Designing an antibody Fv against a Gemmatimonadota nucleotidyltransferase

This site on a Gemmatimonadota nucleotidyltransferase posed a problem of mixed chemistry. Its strands and loops placed arginines and a lysine among valines and a few acidic residues, so a binder had to accommodate charged and nonpolar groups side by side. Every structure and binding outcome described here was computed rather than measured.

Target sequence: MRPPPRGHRPRLKPLGQPRAVVVRTDEHGEPVHVRIPGKPARRVAVVRERWRIDDEWWRQAISREYRSVVLDDGTVITLYHDLADGGWYVQRG

Starting Fv: VH: EVQLVESGGGLVQPGGSLRLSCEASEITISKRGMNWVRQAPGKGLEWVSIILANGQTFYADSVKGRFTISRDNSKNTMYLQMNSLRAEDTAVYYCARESPLLYFDFWGQGTLVTVSS VL: QSVLTQPPSVSAAPGQKVTISCSGSSSNIGDNDVSWYQQLPGTAPKLLIYDNNKRASGIPDRFSGSKSGTSATLGITGLQTGDEADYYCGTSDESEPGLVFGGGTKLTVL

In silico complex, binder last:
């Protein structure tokens, strides 16, 4: 992962704080159903894009499988599966 | 043919413990949500607990803190450890496999748990 | 008491038609798909209908399902004595991590 280019400051308030979500997957591990806390559960209509990040912060390894998905209400979200803890998260930025 | 076979039910006194097992055949339990559903005599169905494919677990409020769901993937078997049993836990306990879209497509035949003095 | 309401019983003669209702709210049926389960006397439940209106494998087409607003309906035509059973609707609800069930409807074929 590369740092963002110098001079690109999109927002002043904190962004990118991941939220734990409940994801149900098919037998191939693809997300099928997503429940974001405080919102109705939604079907995944389309998995648009998939990528993986393996990196290190100075204190711990990071291994995540990302998916950009379109939910059945038209909402587009970025999900990732954290391979260290097995959990799923929604990333806002 | 997919089969789910529960075992481990029996008679136990209040405050006692039991461990239920659900052995699956023809499916891999780690790829789907696996559930316990119970039915008290003459009553309706009540969801009890789930273990998701990623290993996350959830419980009905009525059993939270007393029951623990787990699985052993090498034995293709799910378990329900039931502690601090109460009379209201008396029921037939079914294991059920869920579709990712949250409906139960296969059920076992159930195992009876009776909590009585 | 279930958040999904079903009539406690329904009855009809062989060959006739019945419907079984399942009433919920926007937090369950309104935003989620409904499934139906049949429990014959002394047996485990089995899936009849999923995704509101799709029949499970091996279920004859005289069983049907529908959903409108916050309510779902199971329809059974050409009733047979072997259809005597308890019928449960099920769906997701925001208040529960797992599936919630209706209270069940006993069908008697007279």
């Amino acid at each position: 992962m590369r740092p963002p280019p110098r001079g690109h400051r999109p927002r002043l308030k904190p962004l990118g704080q991941p939220r734990a979500v409940v994801v149900r997957t098919d037998e191939h591990g693809e997300p099928v159903h997503v429940r974001i806390p405080g919102k109705p559960a939604r079907r995944v209509a389309v998995v648009r894009e998939r990528w993986r990040i393996d990196d290190e912060w100075w204190r711990q390894a990071i291994s995540r499988e990302y998916r950009s998905v379109v939910l059945d209400d038209g909402t587009v979200i970025t999900l990732y599966h954290d391979l260290a803890d097995g959990g799923w998260y929604v990333q806002r930025g | 043919e997919v089969q789910l076979v529960e075992s481990g039910g029996g008679l136990v006194q209040p405050g006692g413990s039991l461990r239920l097992s659900c052995e699956a055949s023809e499916i891999t339990i780690s790829k789907r949500g696996m559930n316990w559903v119970r039915q008290a005599p003459g009553k309706g169905l009540e969801w009890v607990s789930i273990i998701l494919a990623n290993g996350q677990t959830f419980y009905a409020d009525s059993v939270k803190g007393r029951f623990t769901i787990s699985r052993d993937n090498s034995k293709n078997t799910m378990y329900l450890q039931m502690n601090s049993l109460r009379a209201e836990d008396t029921a037939v306990y079914y294991c059920a496999r869920e579709s990712p879209l949250l409906y139960f497509d296969f059920w076992g035949q159930g195992t009876l748990v009776t909590v009585s003095s | 008491q279930s958040v999904l309401t079903q009539p406690p019983s329904v009855s009809a003669a062989p060959g006739q038609k019945v419907t079984i209702s399942c009433s919920g709210s926007s937090s369950n049926i309104g935003d989620n798909d409904v499934s139906w389960y049949q429990q014959l006397p002394g047996t485990a439940p089995k899936l009849l209908i999923y995704d509101n209106n799709k029949r499970a494998s091996g279920i004859p087409d005289r069983f049907s399902g529908s959903k409108s607003g916050t309510s779902a309906t199971l329809g059974i035509t050409g009733l047979q004595t072997g259809d005597e059973a308890d019928y449960y609707c099920g769906t997701s609800d925001e208040s529960e991590p797992g599936l919630v069930f209706g209270g069940g409807t006993k069908l008697t074929v007279l």

The prefixes H: and L: mark the binder's heavy and light chains, and unprefixed residues belong to the target. Numbering runs sequentially along each chain.

1. H:N54S shortened a CDR-H2 asparagine that hydrogen-bonded to the backbone of G86. The variant was predicted to bind about as well as the starting design, which stayed in place. Serine only grazed H81, G86 and W88, and the contacts of H:K31 with E27 and L:S92 with R35 disappeared. The asparagine's hydrogen bond seemed dispensable.

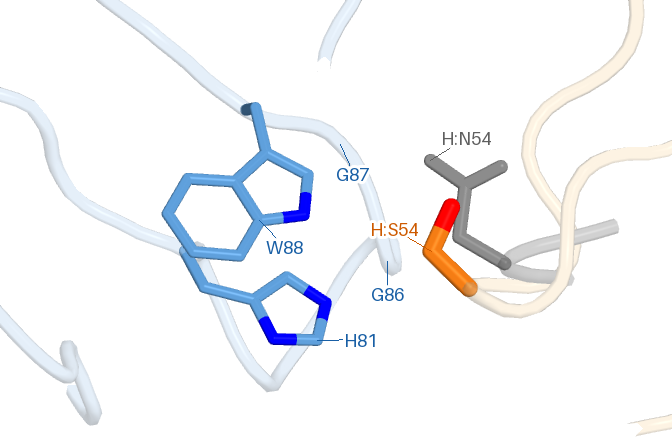
H:N54S near H81, G86 and W88, with the old side chain gray, the new one orange and target residues blue. Throughout, dashed lines are the polar contacts of just the one model drawn; the description keeps to bonds found in a majority of the models.

2. H:P100A and H:L102F changed two CDR-H3 residues, a proline resting on T25 and V32 and a leucine lying against R24. Modelled binding was far weaker, with no reliable placement on the target. Lost proline rigidity or added bulk could have been responsible.

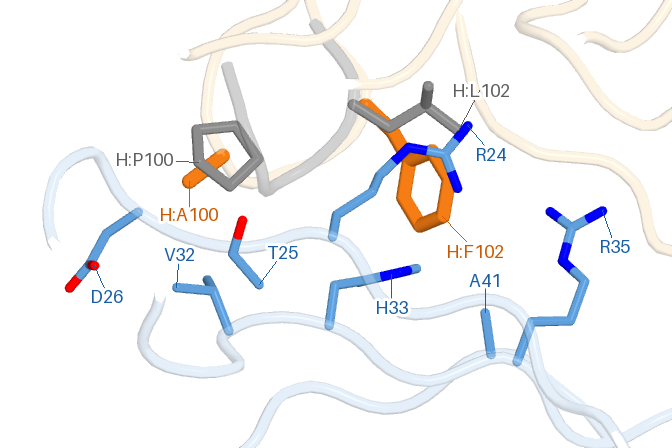
H:P100A and H:L102F, overlaid on the earlier pose, near R24, T25 and V32.

3. L:D33E lengthened a CDR-L1 aspartate that formed a salt bridge with R43. Bearing this mutation, the binder was expected to bind less strongly, and its position became uncertain. Since the charge was conserved, the extra methylene probably suited the local geometry poorly.

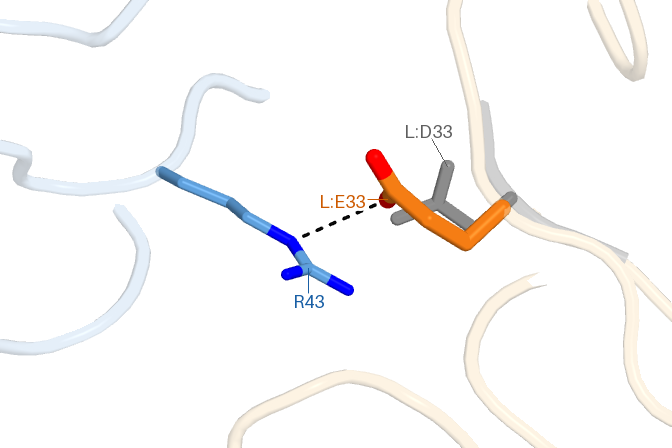
L:D33E beside R43.

4. H:Q56L replaced a CDR-H2 glutamine that just brushed V21. The variant was set aside, with weaker predicted binding and no dependable pose. Leucine beside valine looked reasonable chemically, and the marginal original contact did not explain the loss.

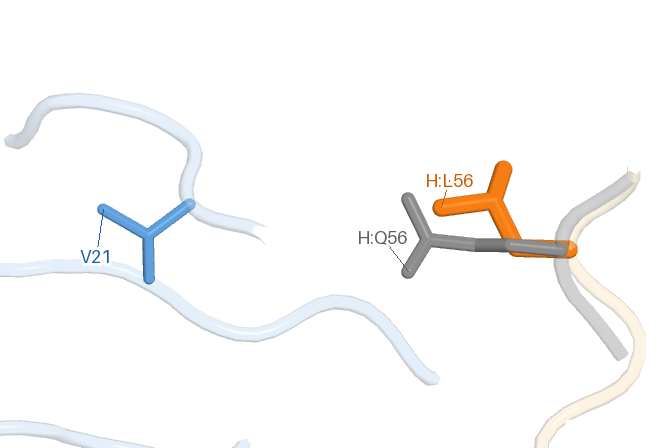
H:Q56L, overlaid on the earlier pose, beside V21.

5. H:E98K reversed the charge of a CDR-H3 glutamate that lay against R24 and formed a salt bridge with it. The prediction was severely impaired binding, without a settled complex. Most likely, lysine turned an attraction to the arginine into a repulsion.

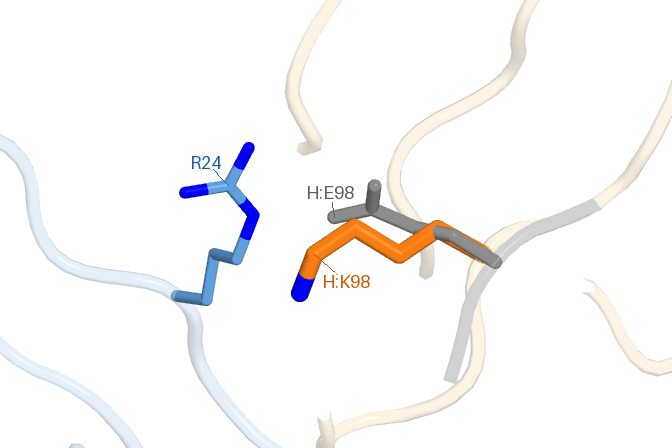
H:E98K, overlaid on the earlier pose, beside R24.

6. L:E94S removed a CDR-L3 glutamate that lightly touched P40. With this mutation the binder was predicted to bind more strongly, and it became the best design so far. Serine made only glancing contact with R35 and P40, so the contacts offered little explanation, though a smaller residue may have fitted more easily.

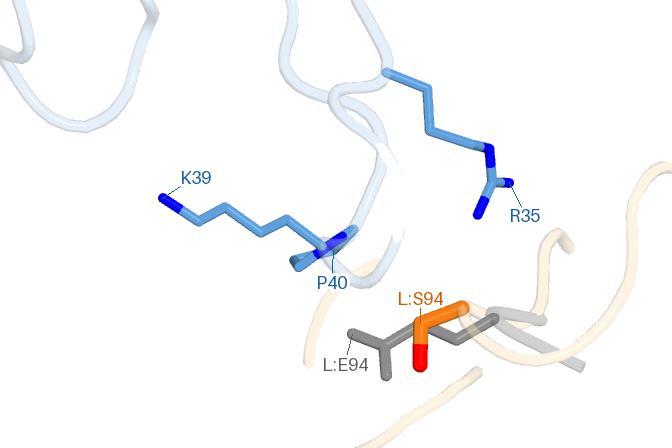
L:E94S near R35, K39 and P40.

7. H:T57I, H:L101S, L:S92L and the reversion L:S94E came together. H:T57 had no consistent contact, H:L101 rested on V32 and R43, and both serines grazed R35, with L:S94 also near P40. The variant was computed to bind far worse and had no trustworthy pose. It undid the preceding gain and stripped away leucine packing, but the individual effects were inseparable.

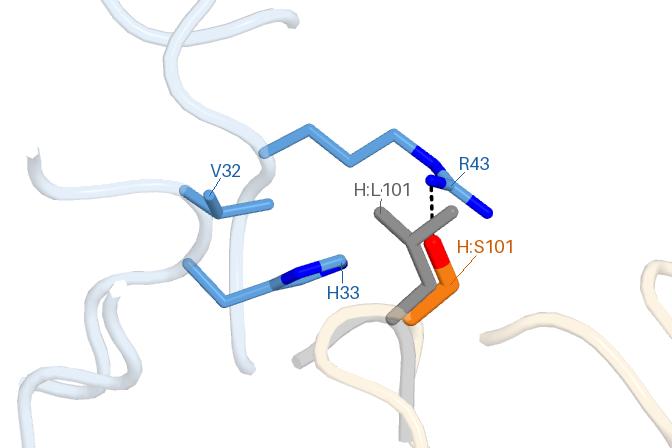
H:L101S near V32, H33 and R43.

8. H:L52D and H:F58P replaced the CDR-H2 residues lying against R24 and V22, respectively. Modelling gave much poorer binding and no clear placement. Although aspartate can pair with arginine, two hydrophobic contacts were sacrificed together, and proline may also have distorted the backbone.

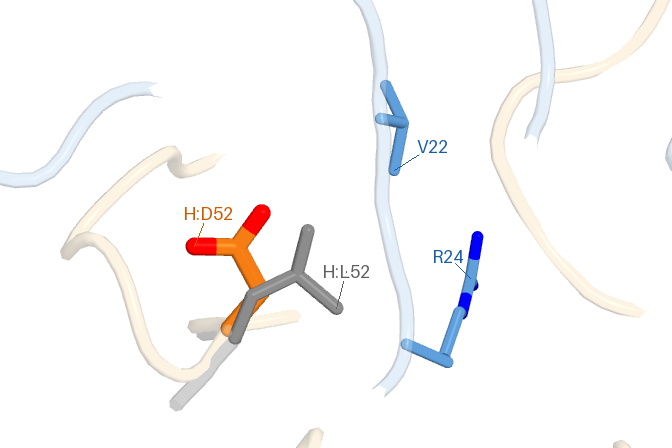
H:L52D, overlaid on the earlier pose, near V22 and R24.

9. H:K31R and L:S92T altered a CDR-H1 lysine that skimmed T25 and E27 and a serine that skimmed R35. Bearing both, the binder was expected to bind less strongly and was dropped. Arginine settled against E27, but threonine found no lasting partner and H:P100 lost contact with R24. The peripheral gain may have come at the expense of central packing.

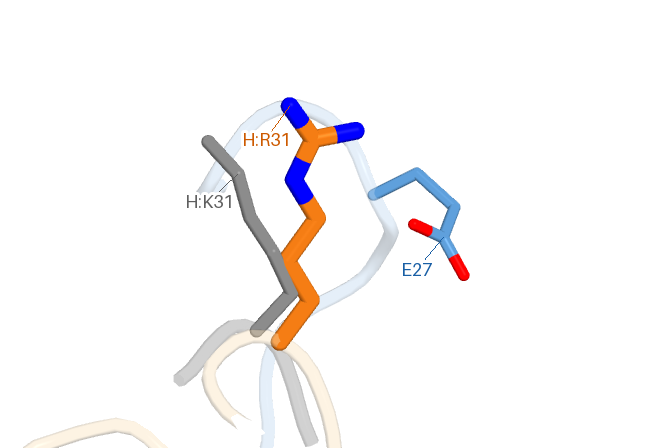
H:K31R beside E27.

10. H:N54T, H:L101I, H:L102N and L:D51E changed, in order, the hydrogen bond to G86, the packing on V32 and R43, the packing on R24 and H33, and a CDR-L2 salt bridge with R43. The variant was predicted to bind far worse, in no well-defined orientation. With so much disturbed, no single mutation could be blamed.

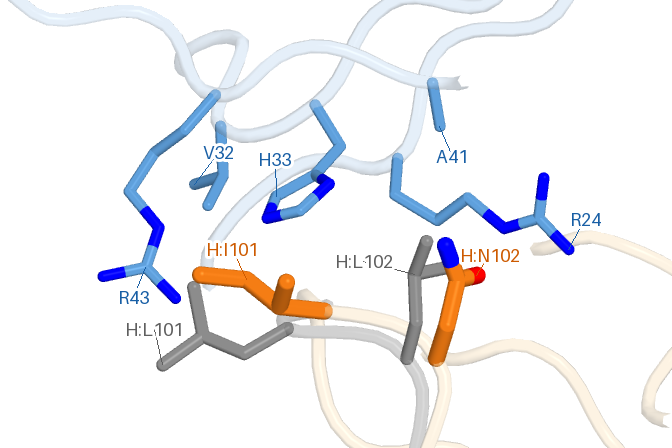
H:L102N and H:L101I, overlaid on the earlier pose, near R24, V32, H33 and R43.

11. H:N54G removed the side chain of the asparagine bonded to G86. Computed binding fell sharply, and the pose became unreliable. Serine had been tolerated without that bond, so the likelier cause was glycine's flexibility loosening CDR-H2.

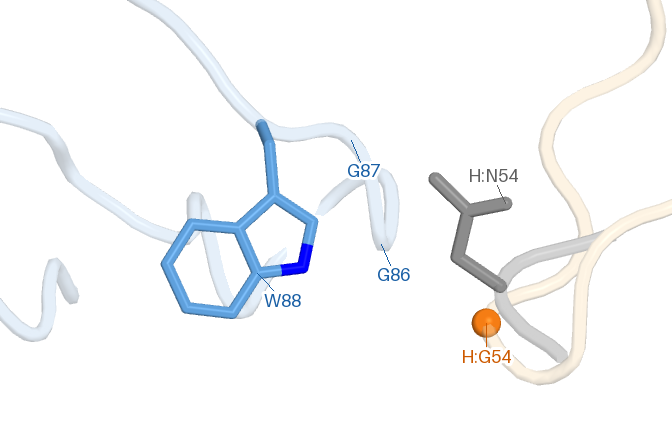
H:N54G near G86, G87 and W88.

12. H:P100Y replaced the proline nestled against R24, T25 and V32. Carrying this mutation, the binder was predicted to bind much less strongly and could not be placed with confidence. Together with the earlier alanine-containing variant, this suggested a need for proline's compact ring and constrained backbone.

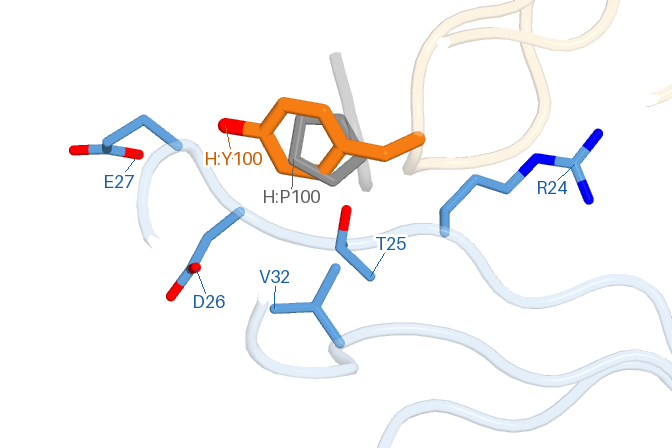
H:P100Y near R24, T25 and V32.

13. H:L101D put an acid in place of the leucine resting on V32 and R43. The variant was predicted to bind better and became the best design so far. Aspartate gave up V32 but stayed against R43 and formed a salt bridge with it, while the H:P100 backbone gained a hydrogen bond to H33. Charge pairing, which the earlier serine and isoleucine could not offer, apparently outweighed the hydrophobic contact.

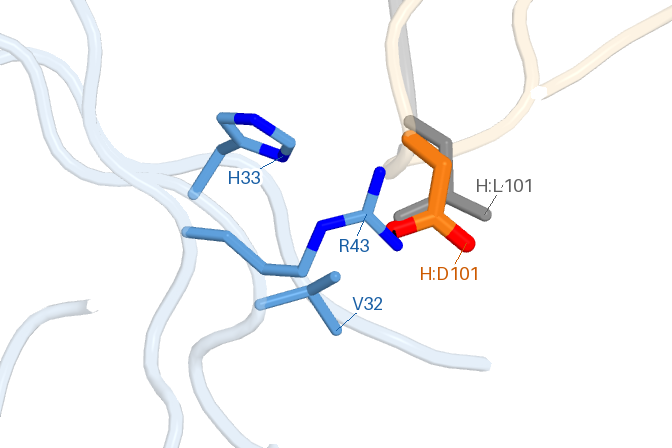
H:L101D near V32, H33 and R43.

14. H:R32M and L:P97D changed a CDR-H1 arginine salt-bridged to E27 and a CDR-L3 proline that brushed R24 and R35. Modelled binding improved, and both were carried forward. Methionine lay against E27, while aspartate formed a salt bridge with R35 and a backbone hydrogen bond with R24; L:D93 lost its backbone hydrogen bond with R35. Both mutations made the binder more negative, plausibly suiting this basic surface, though neither was tested alone.

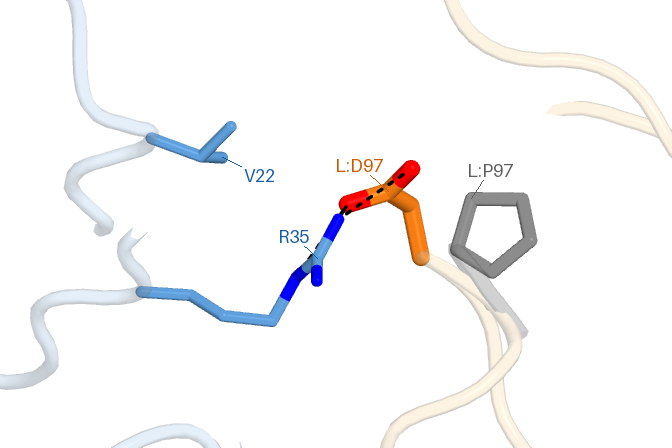
L:P97D near V22 and R35.

15. H:N54S, H:L102Y, L:N32L and L:S95F were combined. H:N54 had bonded to G86, H:L102 had rested on R24 and H33, L:N32 had grazed A41, and L:S95 had lacked a regular partner. Bearing these mutations, the binder was expected to bind more strongly and became the best design so far. Tyrosine kept the leucine's partners and phenylalanine covered K39 and P40, while H:S54 skimmed D85 through W88 and L:L32 made no persistent contact. Elsewhere, H:K31 gained a backbone hydrogen bond with T25, H:Q56 met V22, and H:R97 paired with E27. H:D101 stopped packing against R43, L:D31 left P40, and L:D33 lost its salt bridge. Added aromatic surface may have helped, but the credit belonged to the group.

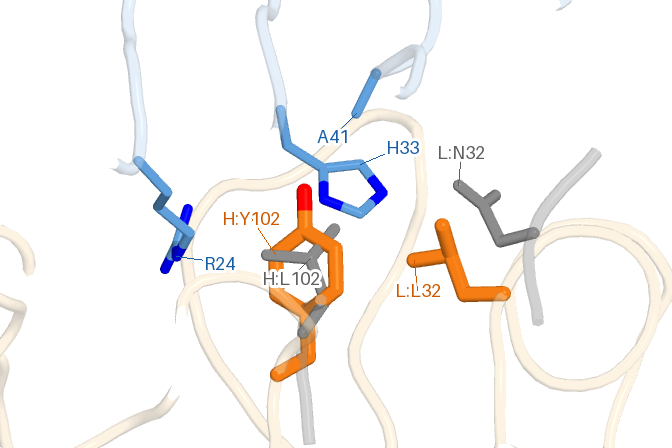
H:L102Y and L:N32L near R24, H33 and A41.

16. L:S92G and L:D93G removed two CDR-L3 side chains that had no sustained target contact. The variant showed neither gain nor loss in predicted binding and was not adopted. The glycines also stayed clear of the target. H:Y102 gained a hydrogen bond to R24, perhaps offsetting the loss of the H:Q56 contact with V22 and of a hydrogen bond between H:D101 and H33.

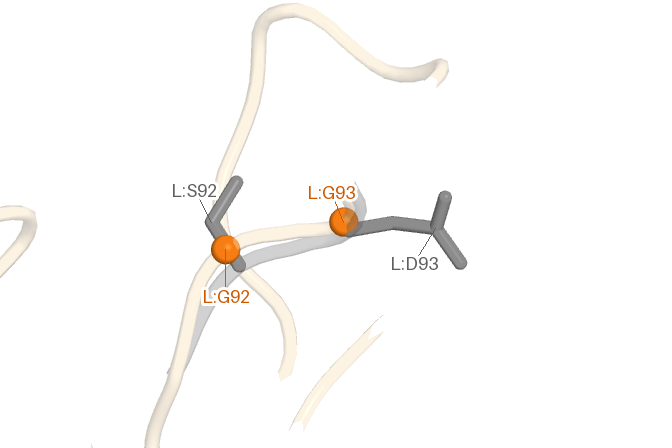
L:S92G and L:D93G, with no target residue close enough to show.

17. L:D93G was next made alone, again removing an aspartate without a regular partner. The prediction was greatly impaired binding, with no stable placement. The contacts did not explain why this differed from the double mutation, although loop conformation may have depended on both positions.

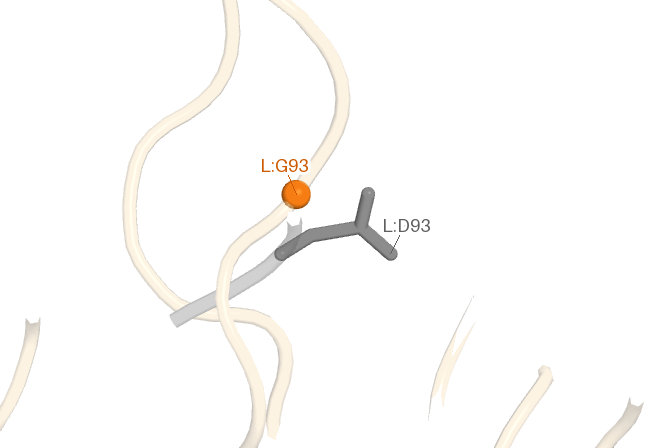
L:D93G, with no target residue close enough to show.

18. H:L52M, H:F58W, H:Y102P and L:S94N replaced residues lying against R24, V22, R24 and H33, and P40, respectively; L:S94 also shared a backbone-to-backbone hydrogen bond with A41. With these mutations the binder was computed to bind far less strongly, in no definite pose. Proline could have bent CDR-H3, or the larger residues could have crowded the interface.

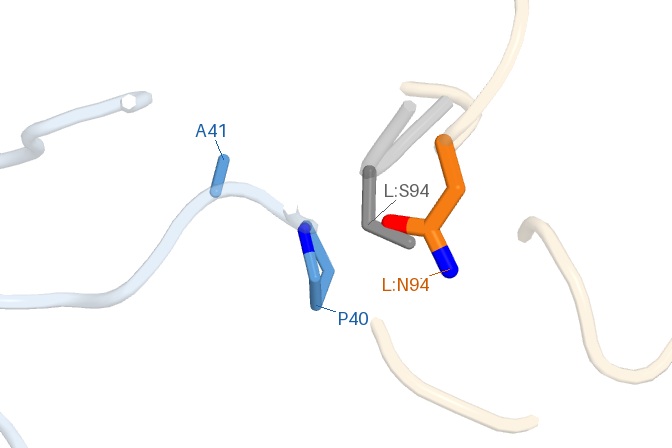
L:S94N, overlaid on the earlier pose, near P40 and A41.

The best design overall was variant 15, with a confidently modelled interface and far stronger predicted binding than the start. It carried H:R32M, H:N54S, H:L101D, H:L102Y, L:N32L, L:E94S, L:S95F and L:P97D.

Final Fv: VH: EVQLVESGGGLVQPGGSLRLSCEASEITISKMGMNWVRQAPGKGLEWVSIILASGQTFYADSVKGRFTISRDNSKNTMYLQMNSLRAEDTAVYYCARESPDYYFDFWGQGTLVTVSS VL: QSVLTQPPSVSAAPGQKVTISCSGSSSNIGDLDVSWYQQLPGTAPKLLIYDNNKRASGIPDRFSGSKSGTSATLGITGLQTGDEADYYCGTSDSFEDGLVFGGGTKLTVL

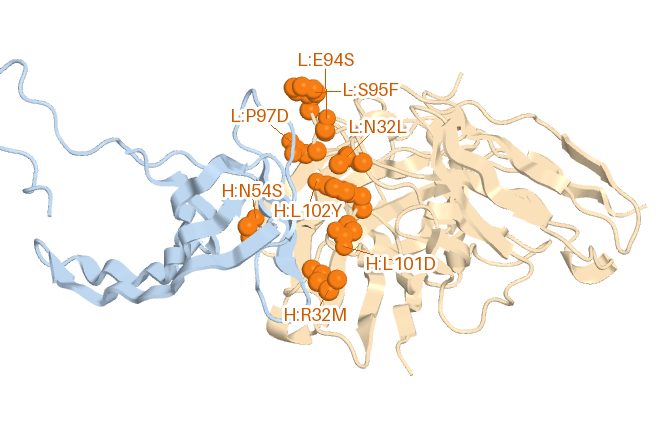
The final complex, with the target pale blue, the binder pale orange and the changed side chains as orange spheres.

The predictions favored an acid for each of the target's interface arginines: H:E98 for R24, H:D101 for R43 and L:D97 for R35. Around these, they favored close packing, with proline at H:100 against R24 through D26 and V32, leucine at H:52 and tyrosine at H:102 against R24, and H:F58 and H:Q56 on V22. The K39 to A41 loop suited a small serine at L:94 beside an aromatic ring at L:95, while E27 was met by H:R97 and H:M32. The residues at H:32, H:102, L:95 and L:97 were supported only in combination.

The predictions argued against positive charge at H:98, replacing H:P100, glycine at H:54 or at L:93 alone, leucine at H:56 and a longer acid at L:33. Variants that put proline at H:58 or H:102 also fared poorly, though always alongside other mutations.